Nanobody design against a Lactobacillales methyltransferase small domain-containing protein

Target, the methyltransferase small domain-containing protein: MQVTLQTGERINTMYGDQIKIIQSNEVFSFSIDAVLLAHFIEPRKGGRGLTVDLGTGNGAIALFIAHKVVGQIVGVEIQARLADMATRSVKLNKLDDKITIINDDMRNIFSNVQPGKAEMVVANPPYFRIDSQQTVLKENPYYAIARHELKADLALVTQTANKLLKNKGHFYMVHRPDRLFEILAALQRAHLYPKRLQFIYPKPASEANMVLIDAIKDGDSTGARILPPLTIHEKDGQYQQAILDIYQGRQ

Starting nanobody, numbered sequentially along the chain: EVQLQESGGGLVQAGGSLRLSCAASGSPISRLLVGWYRQAPGKQREVVAVILTDGDTAYVDSVKGRFTISRDNAKNTVYLQMNSLKPEDTAVYYCNVLPGIFESPGEWGKGTLVTVSS

This is the structural model for those sequences.
Amino acid sequence: MQVTLQTGERINTMYGDQIKIIQSNEVFSFSIDAVLLAHFIEPRKGGRGLTVDLGTGNGAIALFIAHKVVGQIVGVEIQARLADMATRSVKLNKLDDKITIINDDMRNIFSNVQPGKAEMVVANPPYFRIDSQQTVLKENPYYAIARHELKADLALVTQTANKLLKNKGHFYMVHRPDRLFEILAALQRAHLYPKRLQFIYPKPASEANMVLIDAIKDGDSTGARILPPLTIHEKDGQYQQAILDIYQGRQ
Amino acid sequence: EVQLQESGGGLVQAGGSLRLSCAASGSPISRLLVGWYRQAPGKQREVVAVILTDGDTAYVDSVKGRFTISRDNAKNTVYLQMNSLKPEDTAVYYCNVLPGIFESPGEWGKGTLVTVSS
Repeated sequence: MQVTLQTGERINTMYGDQIKIIQSNEVFSFSIDAVLLAHFIEPRKGGRGLTVDLGTGNGAIALFIAHKVVGQIVGVEIQARLADMATRSVKLNKLDDKITIINDDMRNIFSNVQPGKAEMVVANPPYFRIDSQQTVLKENPYYAIARHELKADLALVTQTANKLLKNKGHFYMVHRPDRLFEILAALQRAHLYPKRLQFIYPKPASEANMVLIDAIKDGDSTGARILPPLTIHEKDGQYQQAILDIYQGRQ
Repeated sequence: EVQLQESGGGLVQAGGSLRLSCAASGSPISRLLVGWYRQAPGKQREVVAVILTDGDTAYVDSVKGRFTISRDNAKNTVYLQMNSLKPEDTAVYYCNVLPGIFESPGEWGKGTLVTVSS
């Protein structure tokens, strides 16, 4: 098989060369949040059901969870350039029988996916606040488009997830802890009840800068677990061993 | 530890052909994901072609159909056959193992210069 790369693209590996992914600094590169979210996901019933990745970007999360699931994965990405990168990465890994990339707005997902059929829905929405619009207008055009076109409206993402999910299906999201109240309110309005939260810290004695959330459609409103914290770096800036183990596929 | 060494560069006229070699030591080439890269003056190093352990390949669009990456396991060597060369292909060519997503690339060799005259 032969895959075409565009100028400025590169191939990186994950899980000891088991996963290959196309990236571009000028267009799209995933961040550690995608890796941590993929690690955080715990498929039920052996991962046999449908998984939907809302705003899949270059397909990172879909690729990283493919080994955890037997069922189909659908990634939705509004930007054609990113959806094309994701599709080529899927082909590069010979996962095109398991992972389908749809270039469309997530508002149109039900043209391709039947409501109420997903066991898992995953989202890594943009973190940036809209009130900083002037900083958005000067930068990378793909980044500016993502913030404008794919703005993480928590209501849109959580309500779309609710409609996709089976009863008791799981919604997984990574977001900023400084918006935690807003996040929990949006989840509640969408009938998504948190079961696990994990806060991520950039270094020891710092404030958390990411939160991973596992919520259940029509789940119990009590019993949420706040998991032990995960710290990314030592004080000297080196990755902690737990993070290196995640990158290499070790536990 | 894997070490990779490039050779086979030179001066060639447009439309000509050249074959680059990437000789490996310290590990069987059959277990490596190897890429050919190039860096033209004043530009960033870019991937040109990749060969995977199963023999599947990837090419940057500008060389697709003109360049062929291949592997000879007995000689522990990856080749880049470059046909229909253009002046735009003038660069120093490097081979390296594909890096993990948060790893720095392995140490770069000296590369091999390819100059395509018009």

All structures and effects on binding described here came from computer predictions, not measurements.

The first trial combined D56→N in CDR2 with P99→L in CDR3 and was predicted to impair binding severely. In the starting design, the first parent, D56 contacted target M1 and formed a salt bridge with K94, while P99 hydrogen-bonded through its backbone to target T13. Asparagine lacks the charge for that bridge, but the variant had no reliable pose and either change could have been responsible.

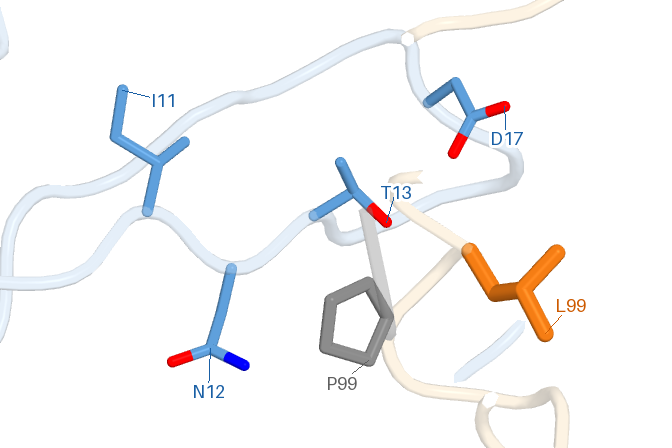
P99→L laid onto the parent's pose near target I11, N12 and T13, with the old side chain gray, the new one orange and target residues blue. Only one of the repeated predictions is pictured each time, with dashes for its possible hydrogen bonds; some don't hold up in repeat predictions, and the text doesn't count them.

A58→M in CDR2 was predicted to impair binding. Alanine had rested against target V3 and L5; methionine kept V3 and reached I11 and L92 but left L5. Nearby, binder T57 lost its backbone hydrogen bonds to target M1 and V3, and binder Y59 lost touch with target Q2. The long side chain may have fitted this hydrophobic patch only by displacing its neighbors.

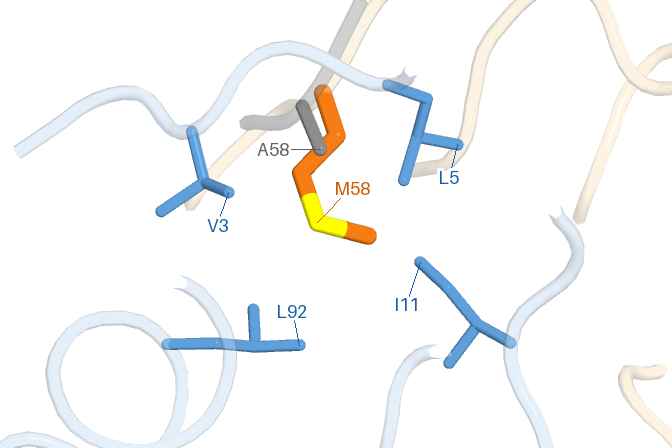
A58→M with target V3, L5, I11 and L92.

Next came P99→D alone, which was predicted to impair binding greatly and gave no dependable pose. Since the parent's hydrogen bonds to target T13 used the backbone, proline's ring may have mattered by holding CDR3 in shape for them.

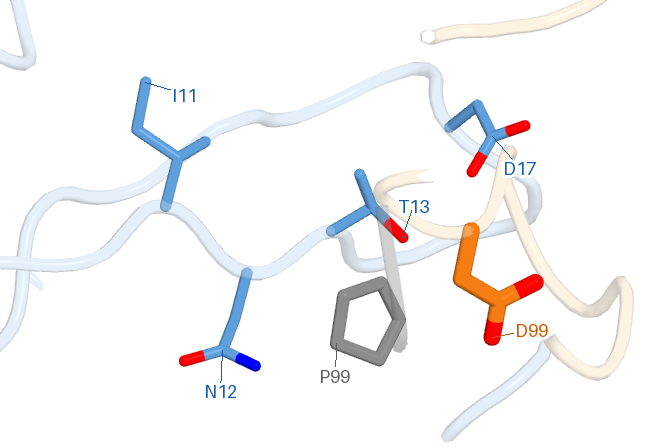
P99→D on the parent's pose, near target N12, T13 and D17.

For T57→N with F102→W, the prediction was a large impairment of binding. T57 had paired its backbone with target M1 and V3, and F102 in CDR3 had lain against target I32 and Y247. Tryptophan may have been too bulky there, though no trustworthy pose emerged and the two effects could not be separated.

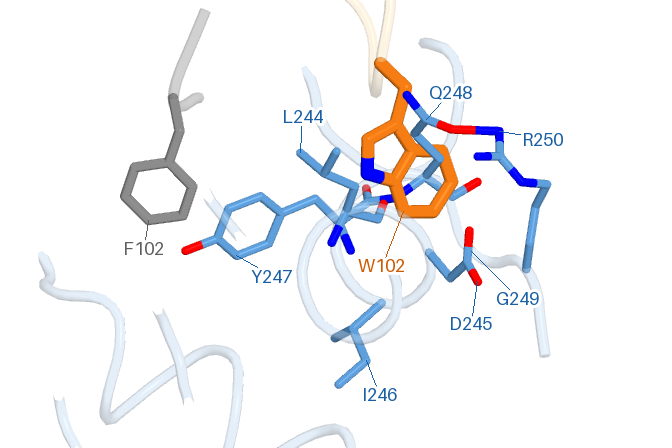
F102→W on the parent's pose, near target I246, Y247 and Q248.

L33→R in CDR1 and I101→V in CDR3 were together predicted to impair binding badly. L33 had touched target D17 and K20, while I101 nestled among target N12, M14 and F30. Arginine could have been repelled by K20, and valine would fill less space, but the pose was too uncertain to check either idea.

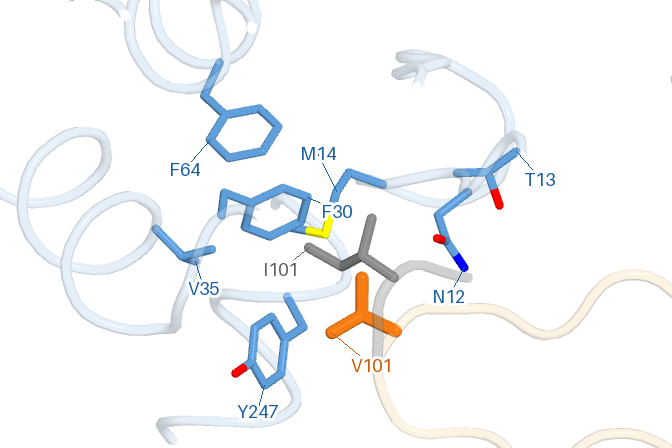
I101→V with target N12, M14 and F30.

E103→D in CDR3 was predicted to improve binding, and this design became the parent. The glutamate had made no consistent contact, whereas aspartate hydrogen-bonded to target Y247. With one less methylene, it perhaps held the same acidic group more steadily by the tyrosine.

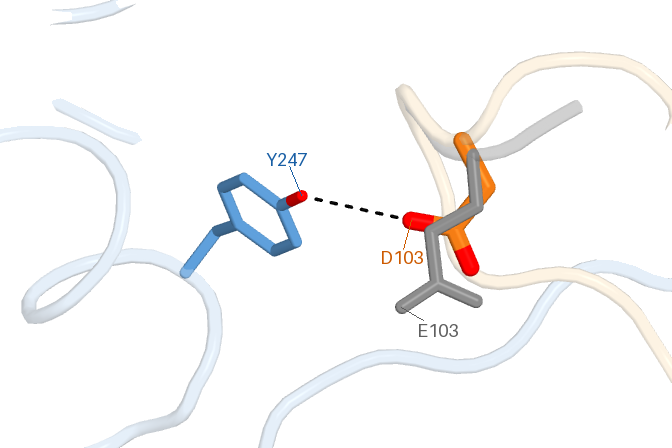
E103→D with target Y247.

Y59→W in CDR2 left predicted binding essentially unchanged, so the parent stayed. Both rings lay against target Q2, and both residues made backbone hydrogen bonds with target V3 and L5, which probably explains the tolerance. Framework residue K64 of the binder lost its packing against target T4 at no evident cost.

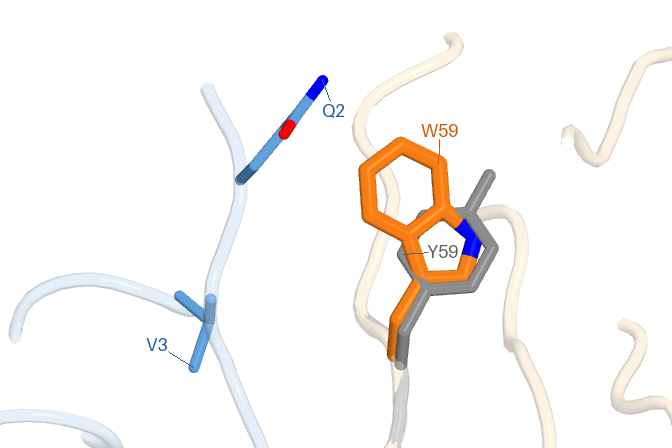
Y59→W with target Q2 and V3.

Pairing D56→I with L98→F in CDR3 was predicted to impair binding sharply. Isoleucine touched target M1, L92 and K94 but gave up the hydrogen bond to M1 and the salt bridge to K94, and binder D54 lost its bridge to K94 too. Phenylalanine kept leucine's contact with target I11 but not T13, while binder L33 and V50 came away from target K20 and I11, respectively. Losing both salt bridges was a plausible cause, although the larger ring may have contributed.

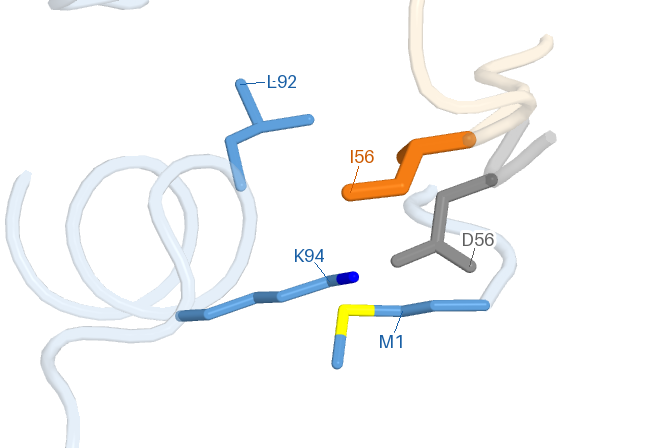
D56→I with target M1, L92 and K94.

With D54→W in CDR2 and L98→Y, binding was predicted to be heavily impaired, and the complex could not be placed with confidence. The pair removed an acid that had bridged to target K94 and put a ring where leucine had fitted against target I11 and T13. As in the previous trial, lost charge and added bulk could not be told apart.

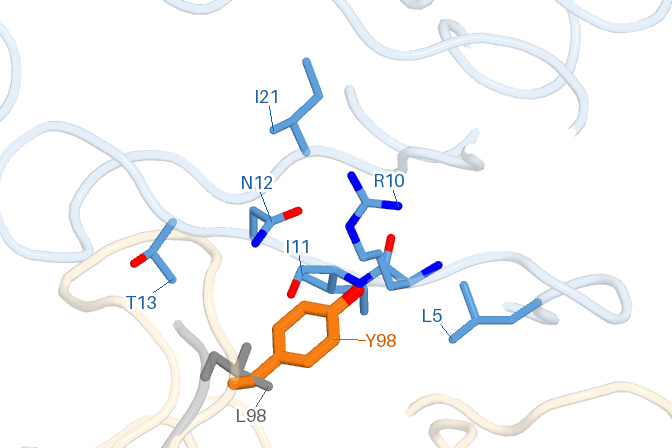
L98→Y on the parent's pose, near target I11, N12 and T13.

G55→D in CDR2 together with F102→L was predicted to improve binding, and both were carried forward. Neither residue at position 55 made a lasting contact. F102 had by now touched target S31, I32, V35, Y239 and Y247, but leucine kept only the two tyrosines, and binder G100 lost a backbone hydrogen bond to target N12. These reduced contacts did not explain the gain, and neither change was tested alone.

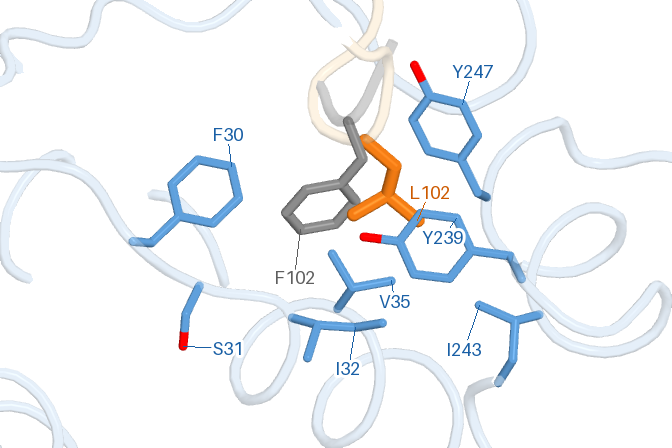
F102→L with target I32, V35, Y239 and Y247.

Two CDR3 changes, G100→R and L102→R, were predicted to impair binding drastically, leaving no credible pose. G100 had only grazed target N12, T13 and Y247, and L102 had sat against target Y239 and Y247. Two long, positive side chains may have crowded this largely uncharged site, or the loop may have needed glycine's flexibility.

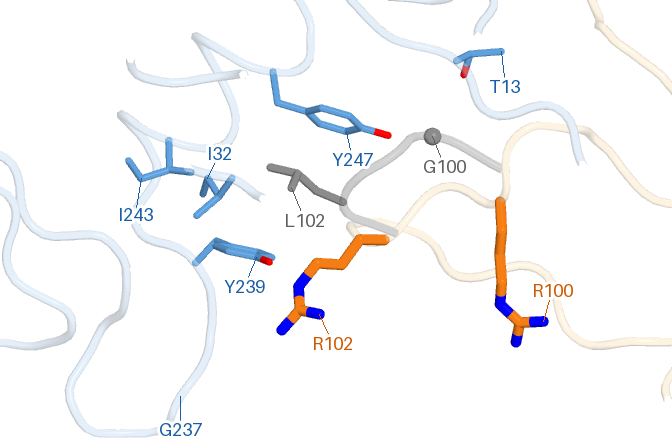
G100→R and L102→R on the parent's pose, near target T13, Y239 and Y247.

The combination of P99→Y and I101→D was predicted to impair binding greatly, and its pose was unresolved. Both original residues had made backbone hydrogen bonds with target T13, and I101 also packed against target N12, M14, F30 and Y247. Burying a carboxylate among these mostly nonpolar side chains would likely be costly, as might losing the proline.

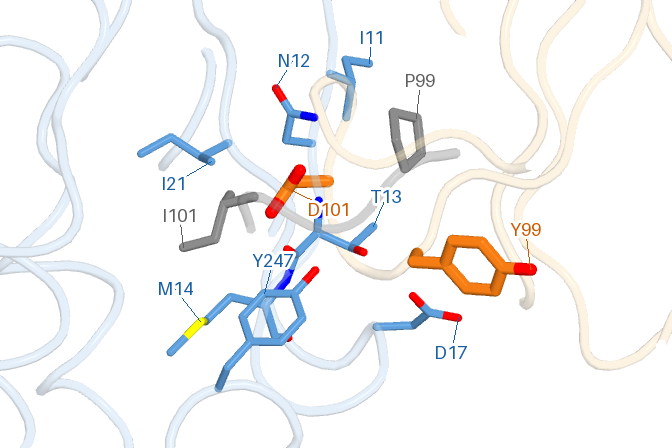
P99→Y and I101→D on the parent's pose, near target T13, M14 and Y247.

Changing L52→E and A58→W in CDR2 brought a large predicted impairment of binding, with no firm pose. L52 had lain against target K20 and L92, and A58 against target V3 and L5. Glutamate might have paired with K20 but would suit L92 poorly, and tryptophan may have overfilled the space at 58.

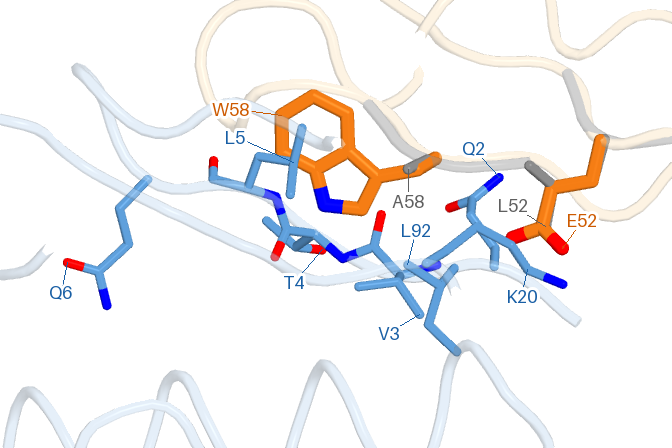
L52→E and A58→W on the parent's pose, near target V3, L5, K20 and L92.

L33→N with the reversion D103→E was predicted to impair binding. Leucine had rested on target D17 and K20, whereas asparagine only brushed T13 and D17. Binder L98 also left target T13, while I101 gained target V35. Here glutamate both hydrogen-bonded to and packed against target Y247, so that bond alone could not explain the earlier advantage of aspartate. The thinner contact at 33 was a possible cause of the decline.

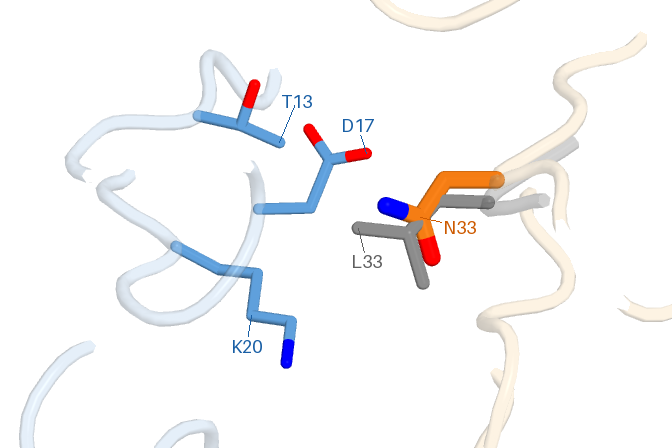
L33→N with target T13, D17 and K20.

When L102→I was combined with D103→S, binding was predicted to be strongly impaired. The parent's residues had both engaged target Y247, by packing and hydrogen bonding, respectively. Isoleucine branches closer to the backbone and serine is short and neutral, so either might have disturbed that arrangement; the model offered no reliable pose to tell.

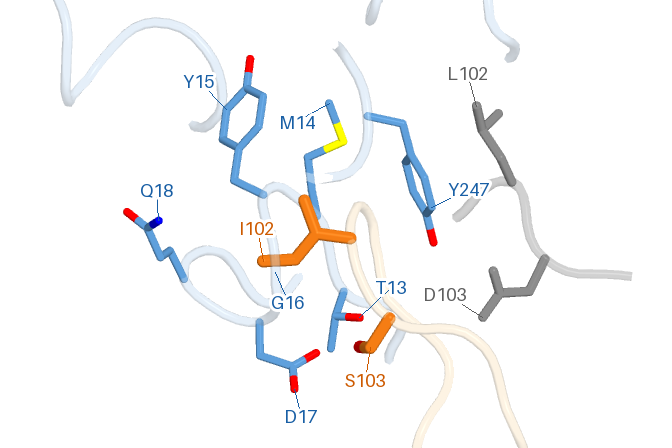
L102→I and D103→S on the parent's pose, near target T13, M14 and Y247.

L33→N was then paired with the reversion L102→F, and this was predicted to impair binding. Phenylalanine regained target S31, I32 and V35, and binder G100 recovered its hydrogen bond to target N12, but asparagine made only glancing contact with target D17 and K20. Both trials containing N33 fell behind the parent, which cast suspicion on it without isolating it.

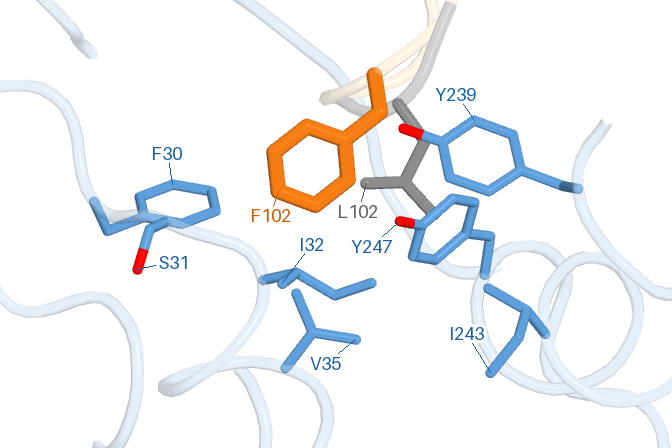
L102→F with target I32, V35, Y239 and Y247.

L33→D and A58→V were jointly predicted to improve binding and were kept. In place of leucine's packing, aspartate formed a salt bridge with target K20, which neutral asparagine could not have done, though it sat close to the like charge of target D17. Valine retained target V3 and L5 and added I11, suggesting room for a modestly larger hydrophobic residue. Binder D61 gained a hydrogen bond to target T7, and binder V47 left target L5. T57 again lost its backbone bonds to target M1 and V3, so these were apparently dispensable. Either change could have driven the gain.

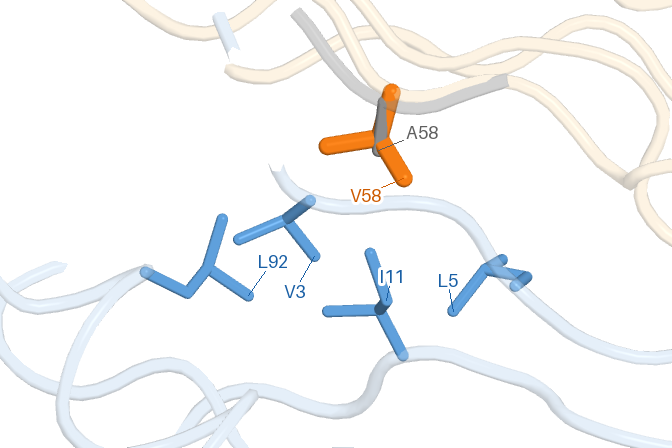
A58→V with target V3, L5, I11 and L92.

That design was the best overall. It carried L33→D, G55→D, A58→V, F102→L and E103→D, had a confidently modelled interface, and was predicted to bind far better than the start.

Final nanobody: EVQLQESGGGLVQAGGSLRLSCAASGSPISRLDVGWYRQAPGKQREVVAVILTDDDTVYVDSVKGRFTISRDNAKNTVYLQMNSLKPEDTAVYYCNVLPGILDSPGEWGKGTLVTVSS

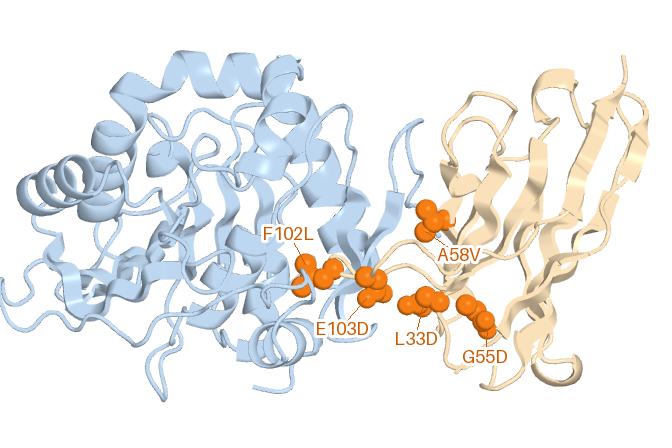
The final complex, with the target pale blue, the binder pale orange and side chains differing from the start as orange spheres.

Against this target, the predictions favored acids facing its lysines, with binder D33 at K20 and binder D54 and D56 at K94. They favored a small hydrophobic residue such as valine at 58 against target V3, L5 and I11. Binder Y59 and D61 paired their backbones with target L5, binder K64 held target T4, and position 59 accepted either tyrosine or tryptophan. In CDR3, they favored L98 on target I11 and T13, proline at 99 for backbone pairing with T13, and isoleucine at 101 among target M14, F30 and F64. Leucine at 102 against the target's tyrosines and aspartate at 103 beside Y247 completed the interface.

The clearest changes to avoid, each tested alone, were aspartate at 99 and methionine at 58. On the weaker evidence of paired changes, the predictions also disfavored removing the acids at 54 and 56, asparagine or arginine at 33, large rings at 58 or 98, and charges at 100 to 102. More contacts did not reliably mean better predicted binding.